Mutating a minibinder against an F-93 winged-helix protein

The target is the F-93 winged-helix domain-containing protein.

Target sequence: MKTEILDYIRANPGCTSTSVNKAVREDRSWADWINTRNDIDNLIKEGLVKSSEENGITLFYLTDKAV

Starting binder sequence: GSPPYLEFEIDPDTNKVEFAEIMRKDDKGYNIELLRIPLADYADVPVGKTRTVTIEHDGVTAEVTVTRTEKTLTFTVRVTVGDVTREKQVTVPQ

Folding the sequences together gives this model.
């Protein structure tokens, strides 16, 4: 899932976690936003993804390490 | 863990606010969902009017306020968990 999330954010800078979840989910019956959100947070902890907040919405970008 | 926090979720296909997610982090840093509020269910508000709804679930109290103008829809969510209160607002065009 890590590679798929990075590829999506690379193609869609400033995307939301909902967009990531819809793009990378393999089991539509049990797409679990919280698991995707945790995967994104792990990528932030690794320094590969960064976030900003605009108008109450969290947006995600790749860092220089991940480009 | 962490204090509770919230994020708004927008449907990228419609650009509409779908959910407010209330969460906290556990001791390992993983998000635990406390409450998901389906904000679209409360969006039927006439232009120039405001609607407020209170939701209570397992020790979480959420006050959802929806205000509609001719050009915008604004959701304000005020969440109380124990002694901690958080508030966030999102405004979207319509």
């Amino acid at each position: 899932m890590k590679t798929e999330i990075l590829d999506y954010i690379r193609a869609n800078p400033g995307c939301t976690s909902t967009s990531v979840n819809k793009a990378v989910r393999e089991d539509r019956s049990w797409a679990d936003w919280i698991n995707t959100r945790n995967d994104i947070d792990n990528l932030i902890k690794e320094g590969l993804v960064k976030s900003s907040e605009e108008n109450g919405i969290t947006l995600f970008y790749l860092t220089d390490k991940a480009v | 863990g962490s204090p509770p926090y919230l994020e708004f979720e927008i449907d990228p296909d419609t650009n509409k606010v779908e959910f407010a997610e209330i969460m906290r982090k556990d001791d390992k840093g993983y998000n635990i969902e406390l409450l998901r509020i389906p904000l679209a269910d409360y969006a039927d508000v006439p232009v120039g009017k405001t609607r407020t709804v209170t939701i209570e679930h397992d020790g979480v109290t959420a006050e959802v306020t929806v205000t509609r103008t001719e050009k915008t829809l604004t959701f304000t969510v005020r969440v109380t968990v124990g002694d901690v209160t958080r508030e966030k607002q999102v405004t979207v065009p319509q």

No affinity experiment backs what follows: every structure and binding outcome is a prediction.

Round 1 makes two binder mutations, Y5R and E21N. Y5 has no lasting target contact, while E21 rests against target W33. The result is a predicted gain, and this variant becomes the working design. N21 still meets W33, and R5 sits near the like-charged target R37. Binder E7 now packs against R37, and the I10 backbone hydrogen-bonds to target T18, while binder F8 and E9 lose contacts. Neither mutation can be credited alone.

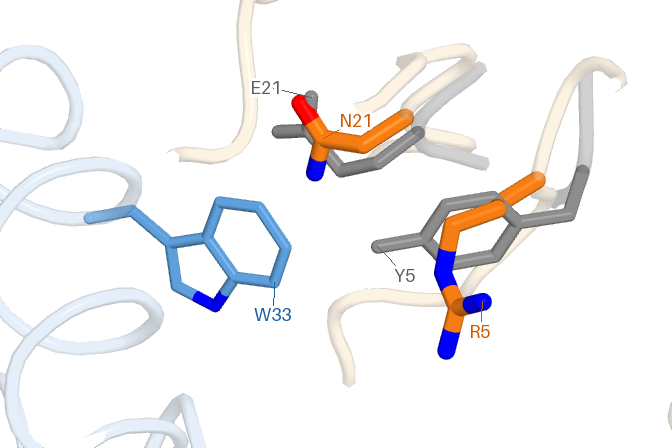
Y5R and E21N with target W33, showing old side chains in gray, new ones in orange and target residues in blue. Only one of the repeated predictions is pictured each time, with dashes for its possible hydrogen bonds; the text follows the consensus of the predictions, so the two can differ.

Round 2 tries V90W, at a valine lying against target I57. This variant is expected to be a weaker binder and is dropped. W90 keeps I57 and also reaches target N55, so the extra contact does not pay off; the ring may be too bulky here.

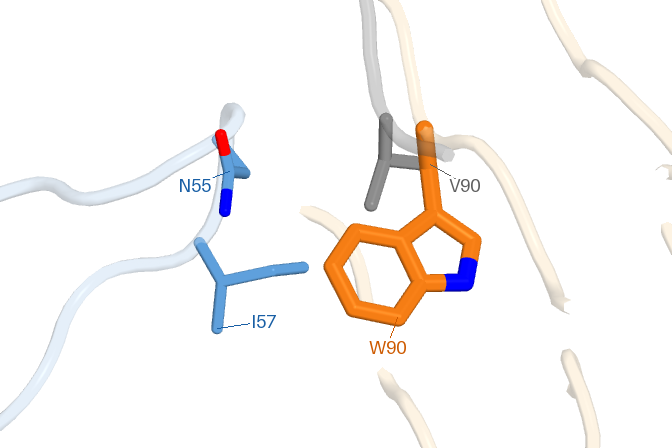
V90W beside target N55 and I57.

Round 3 combines E9D and V90F, where the old residues touch target W33 and I57, respectively. A predicted loss follows, and neither is kept. D9 trades W33 for hydrogen bonds to target S17 and T18, while F90 meets target N55 and I57. Bulk at position 90 could again be responsible, as could the shorter acid.

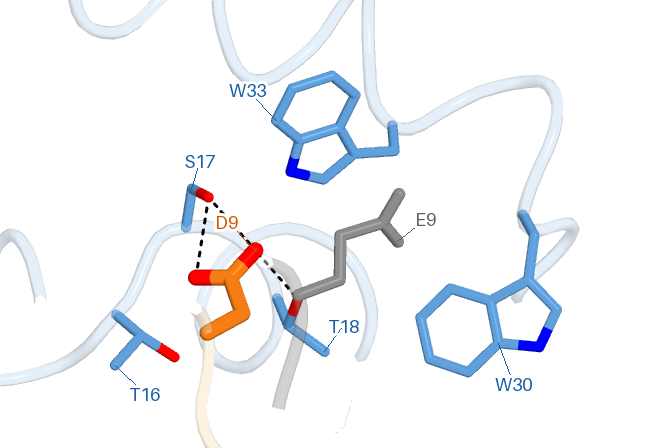
E9D with target S17, T18 and W33.

Round 4 introduces I10V and N31D. I10 contacts target T18 and I57, and N31 hydrogen-bonds to target N38 and D41. Predicted binding is about level, so the working design stays. V10 preserves its contacts, but D31 retains only the backbone bond to N38. New contacts from binder E7 and V90 may compensate.

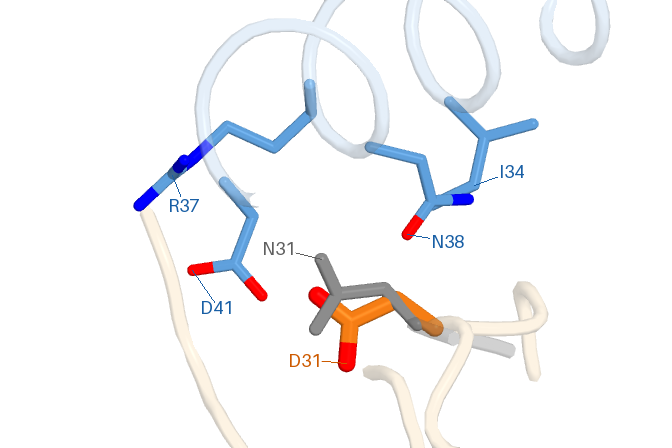
N31D among target I34, R37, N38 and D41.

Round 5 pairs E7H with E9S. E7 forms a salt bridge with target R37, and E9 leans on target W33. The predicted loss is large, and the pair is discarded. The binder cannot be placed reliably, leaving no new contacts to read. Removing both acids plausibly costs attraction to R37 and packing on W33.

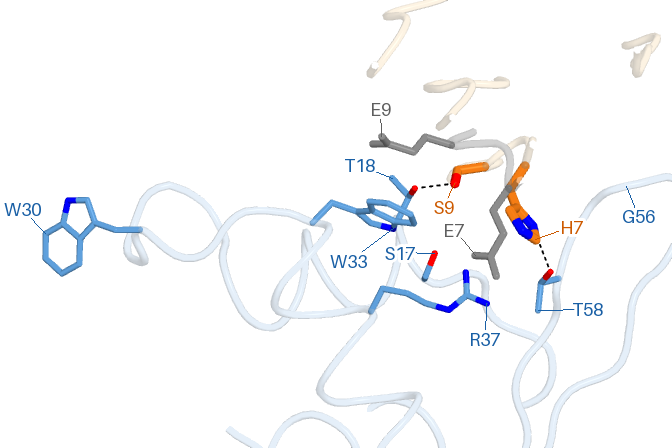
E7H and E9S with target S17, T18, W33 and R37.

Round 6 changes only the salt-bridge partner of target R37, through E7N. A weaker binder is expected, so E7 stays. N7 merely grazes target W33, R37 and T58, suggesting that this position needs glutamate's charge, its reach, or both.

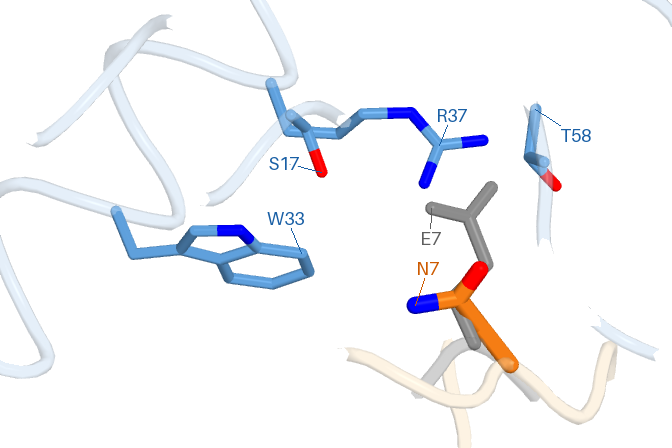
E7N near target S17, W33, R37 and T58.

Round 7 tests E33P in the binder's third strand, where the glutamate hardly reaches target I34. It brings a predicted gain and joins the working design. P33 nestles against target W30 and I34, and binder N21 adds a hydrogen bond to W30, though binder I10 loses its bond to target T18. Proline's nonpolar ring probably suits this hydrophobic patch better than a carboxylate does.

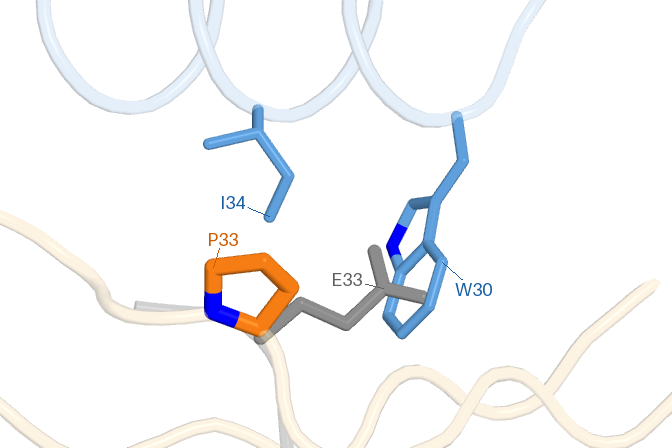
E33P beside target W30 and I34.

Round 8 makes R36L, replacing an arginine that lies on target W30. The variant is expected to be a much weaker binder and is set aside. L36 still touches W30, so contact alone does not explain the drop. Arginine's flat, charged tip may interact with the tryptophan ring in a way leucine cannot.

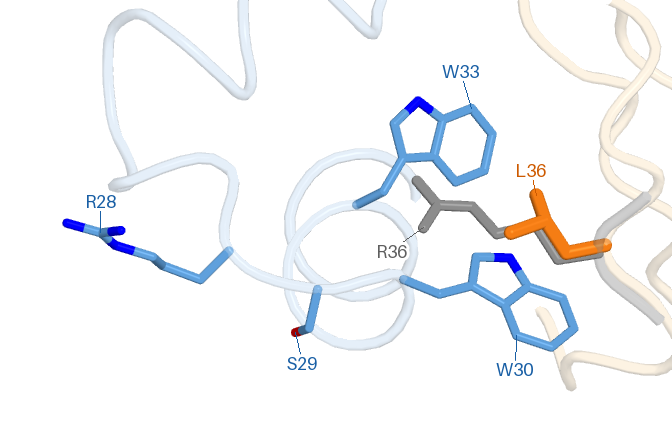
R36L with target R28, S29, W30 and W33.

Round 9 applies F8S and R36Q. F8 only brushes target G56, while R36 rests on target W30. Together they give a predicted loss, and neither carries forward. S8 has no lasting contact, Q36 stays on W30, and binder N21 loses its bond to that ring. Polar glutamine may replace arginine less badly than leucine does, but F8S clouds the comparison.

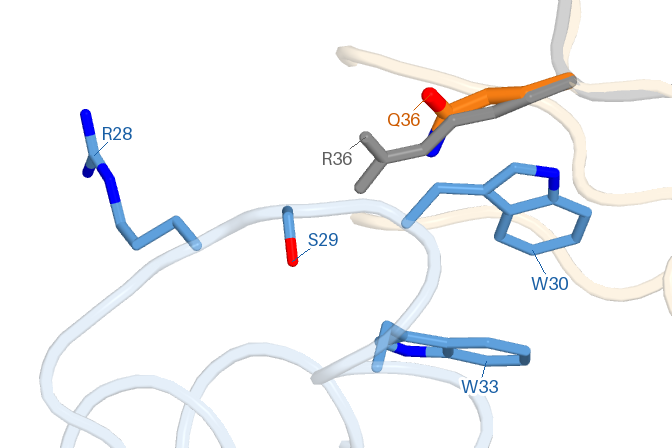
R36Q near target R28, S29, W30 and W33.

Round 10 reverses a charge with E70K, in a loop that makes no steady target contact. Predicted binding is essentially unchanged, and E70 is retained. K70 finds no partner either, probably because it lies too far from the interface.

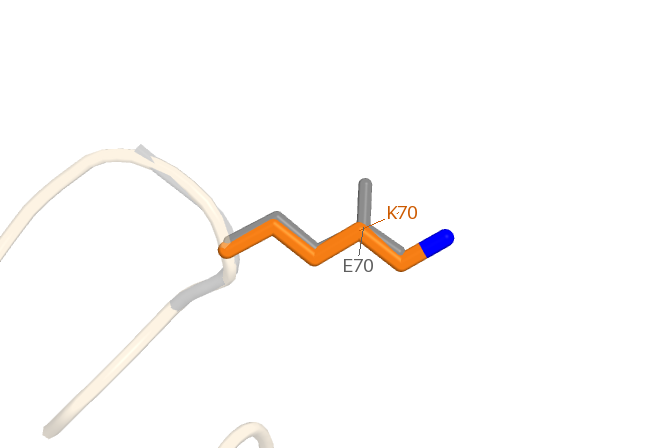
E70K, with no target residue near enough to draw.

Round 11 tries V90W on the working design that now carries P33, with V90 still against target I57. Once more there is a predicted loss, and valine remains. W90 touches target N55 and I57 as before. The repeat strengthens the inference that a compact side chain fits best.

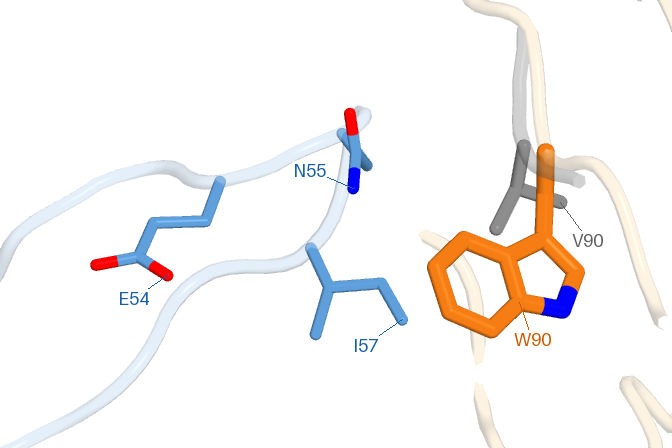
V90W with target E54, N55 and I57.

Round 12 brings K28R and N31H. K28 skims target K45, and N31 hydrogen-bonds to target N38 and D41. The pair is expected to make a weaker binder and is left behind. Binder R28 remains marginal, while H31 keeps N38, gains packing on target R37 and loses D41. That missing bond is a plausible cause, though the mutations are not separated.

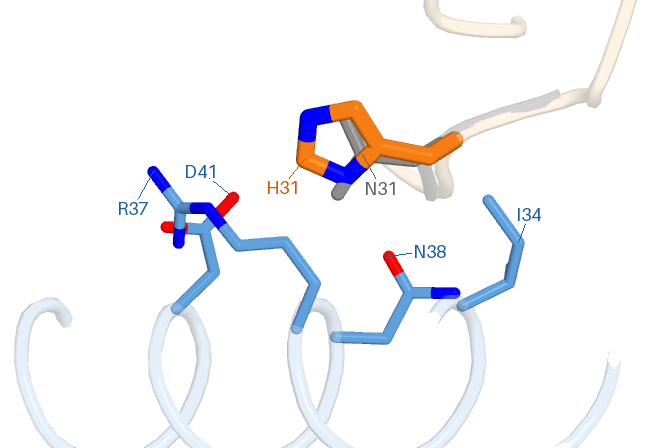
N31H among target I34, R37, N38 and D41.

Round 13 returns to the arginine on target W30 with R36V. A large predicted loss results, so R36 stays. V36 still meets W30, but binder M23 and P33 both lose their packing on target I34. As with leucine, a nonpolar contact seems a poor substitute for arginine's long, charged side chain.

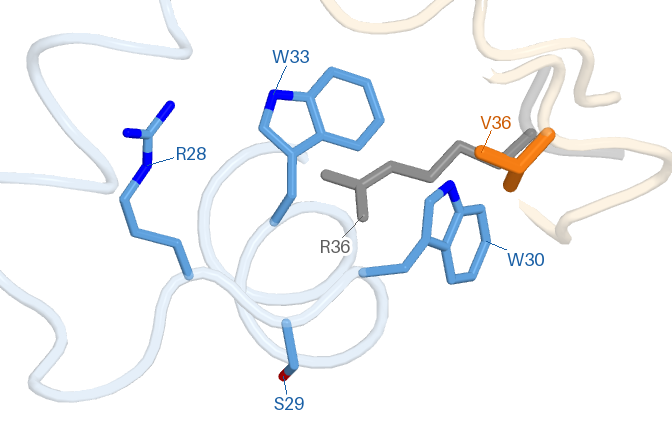
R36V with target R28, S29, W30 and W33.

Round 14 combines E7W and R36K. E7 lies against target W33 and pairs with target R37, while R36 contacts target W30. A far weaker binder is predicted, and both mutations are dropped. No dependable bound structure emerges. Losing the E7 salt bridge would fit earlier rounds, so this result cannot tell us whether lysine alone would serve at position 36.

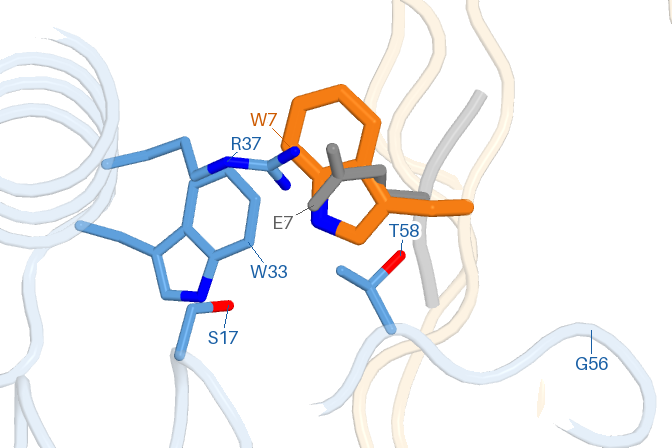
E7W with target S17, W33 and R37.

Round 15 makes D11Y and K25N, at residues that form salt bridges with target K22 and D41, respectively. There is little predicted change, and the working design stands. Y11 settles on target T18, N25 has no steady partner, and binder P12 and D13 also let go of K22. New hydrogen bonds from binder E7 and I10 may offset this, or the bridges may contribute little.

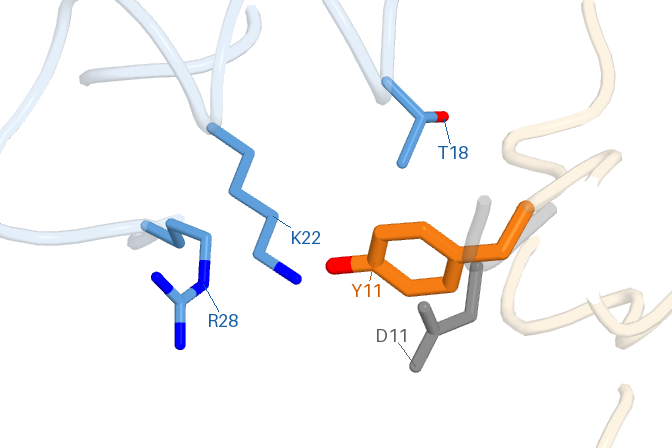
D11Y near target T18, K22 and R28.

Round 16 tests Q89K, at a glutamine on the fringe of target N55 and G56. Binding is expected to be about the same, and the mutation is not adopted. K89 is just as peripheral, which likely explains the indifference.

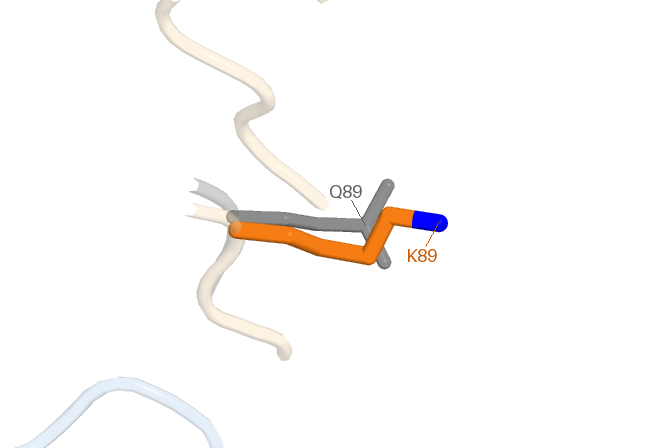
Q89K, with no target residue within drawing range.

Round 17 makes F8I, where phenylalanine has only a glancing contact with target G56. The outcome is a predicted gain, and I8 enters the working design. It packs against target I57, while binder E7 gains a hydrogen bond to target S17 and binder E9 bonds to target T18 and W33. The branched, strand-favoring side chain may help its neighbors sit better.

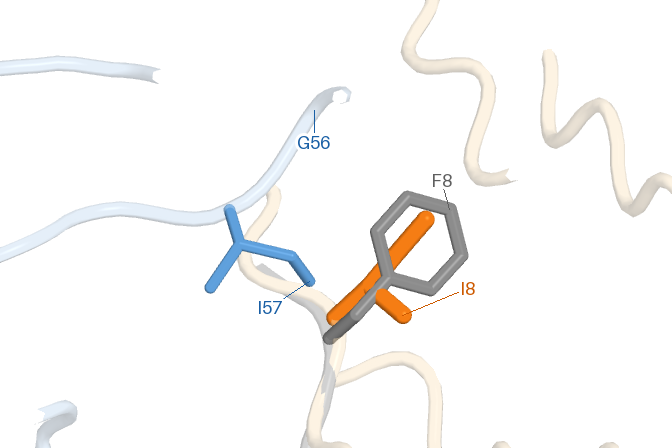
F8I beside target G56 and I57.

The best design overall carries Y5R, F8I, E21N and E33P, and is expected to be a much stronger binder than the start.

Its sequence: GSPPRLEIEIDPDTNKVEFANIMRKDDKGYNIPLLRIPLADYADVPVGKTRTVTIEHDGVTAEVTVTRTEKTLTFTVRVTVGDVTREKQVTVPQ

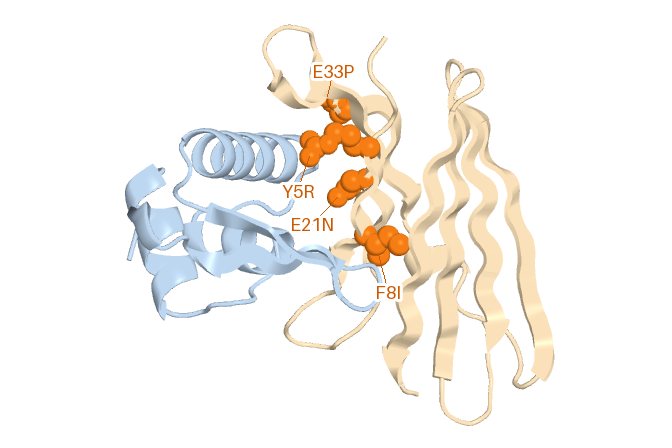
The final complex, with the target pale blue, the binder pale orange and the side chains changed by Y5R, F8I, E21N and E33P as orange spheres.

Against this target, the predictions favor glutamate at binder position 7, reaching target R37 and S17, and arginine at position 36, lying on target W30. In the final model, that arginine also hydrogen-bonds to the backbone of target R28. They favor compact nonpolar side chains on the hydrophobic patches: binder I8, I10 and V90 around target I57, and binder P33 on target W30 and I34. Binder E9 and N21 against target W33, and binder N31 bonding to target N38 and D41, also look worth keeping, although that evidence comes from paired mutations.

The changes to avoid are removing the acid at binder position 7, putting an aliphatic residue at 36, and placing a large aromatic ring at 90. Binder positions 70 and 89, and apparently 11 and 25, leave more freedom, since the mutations tried there hardly move predicted binding.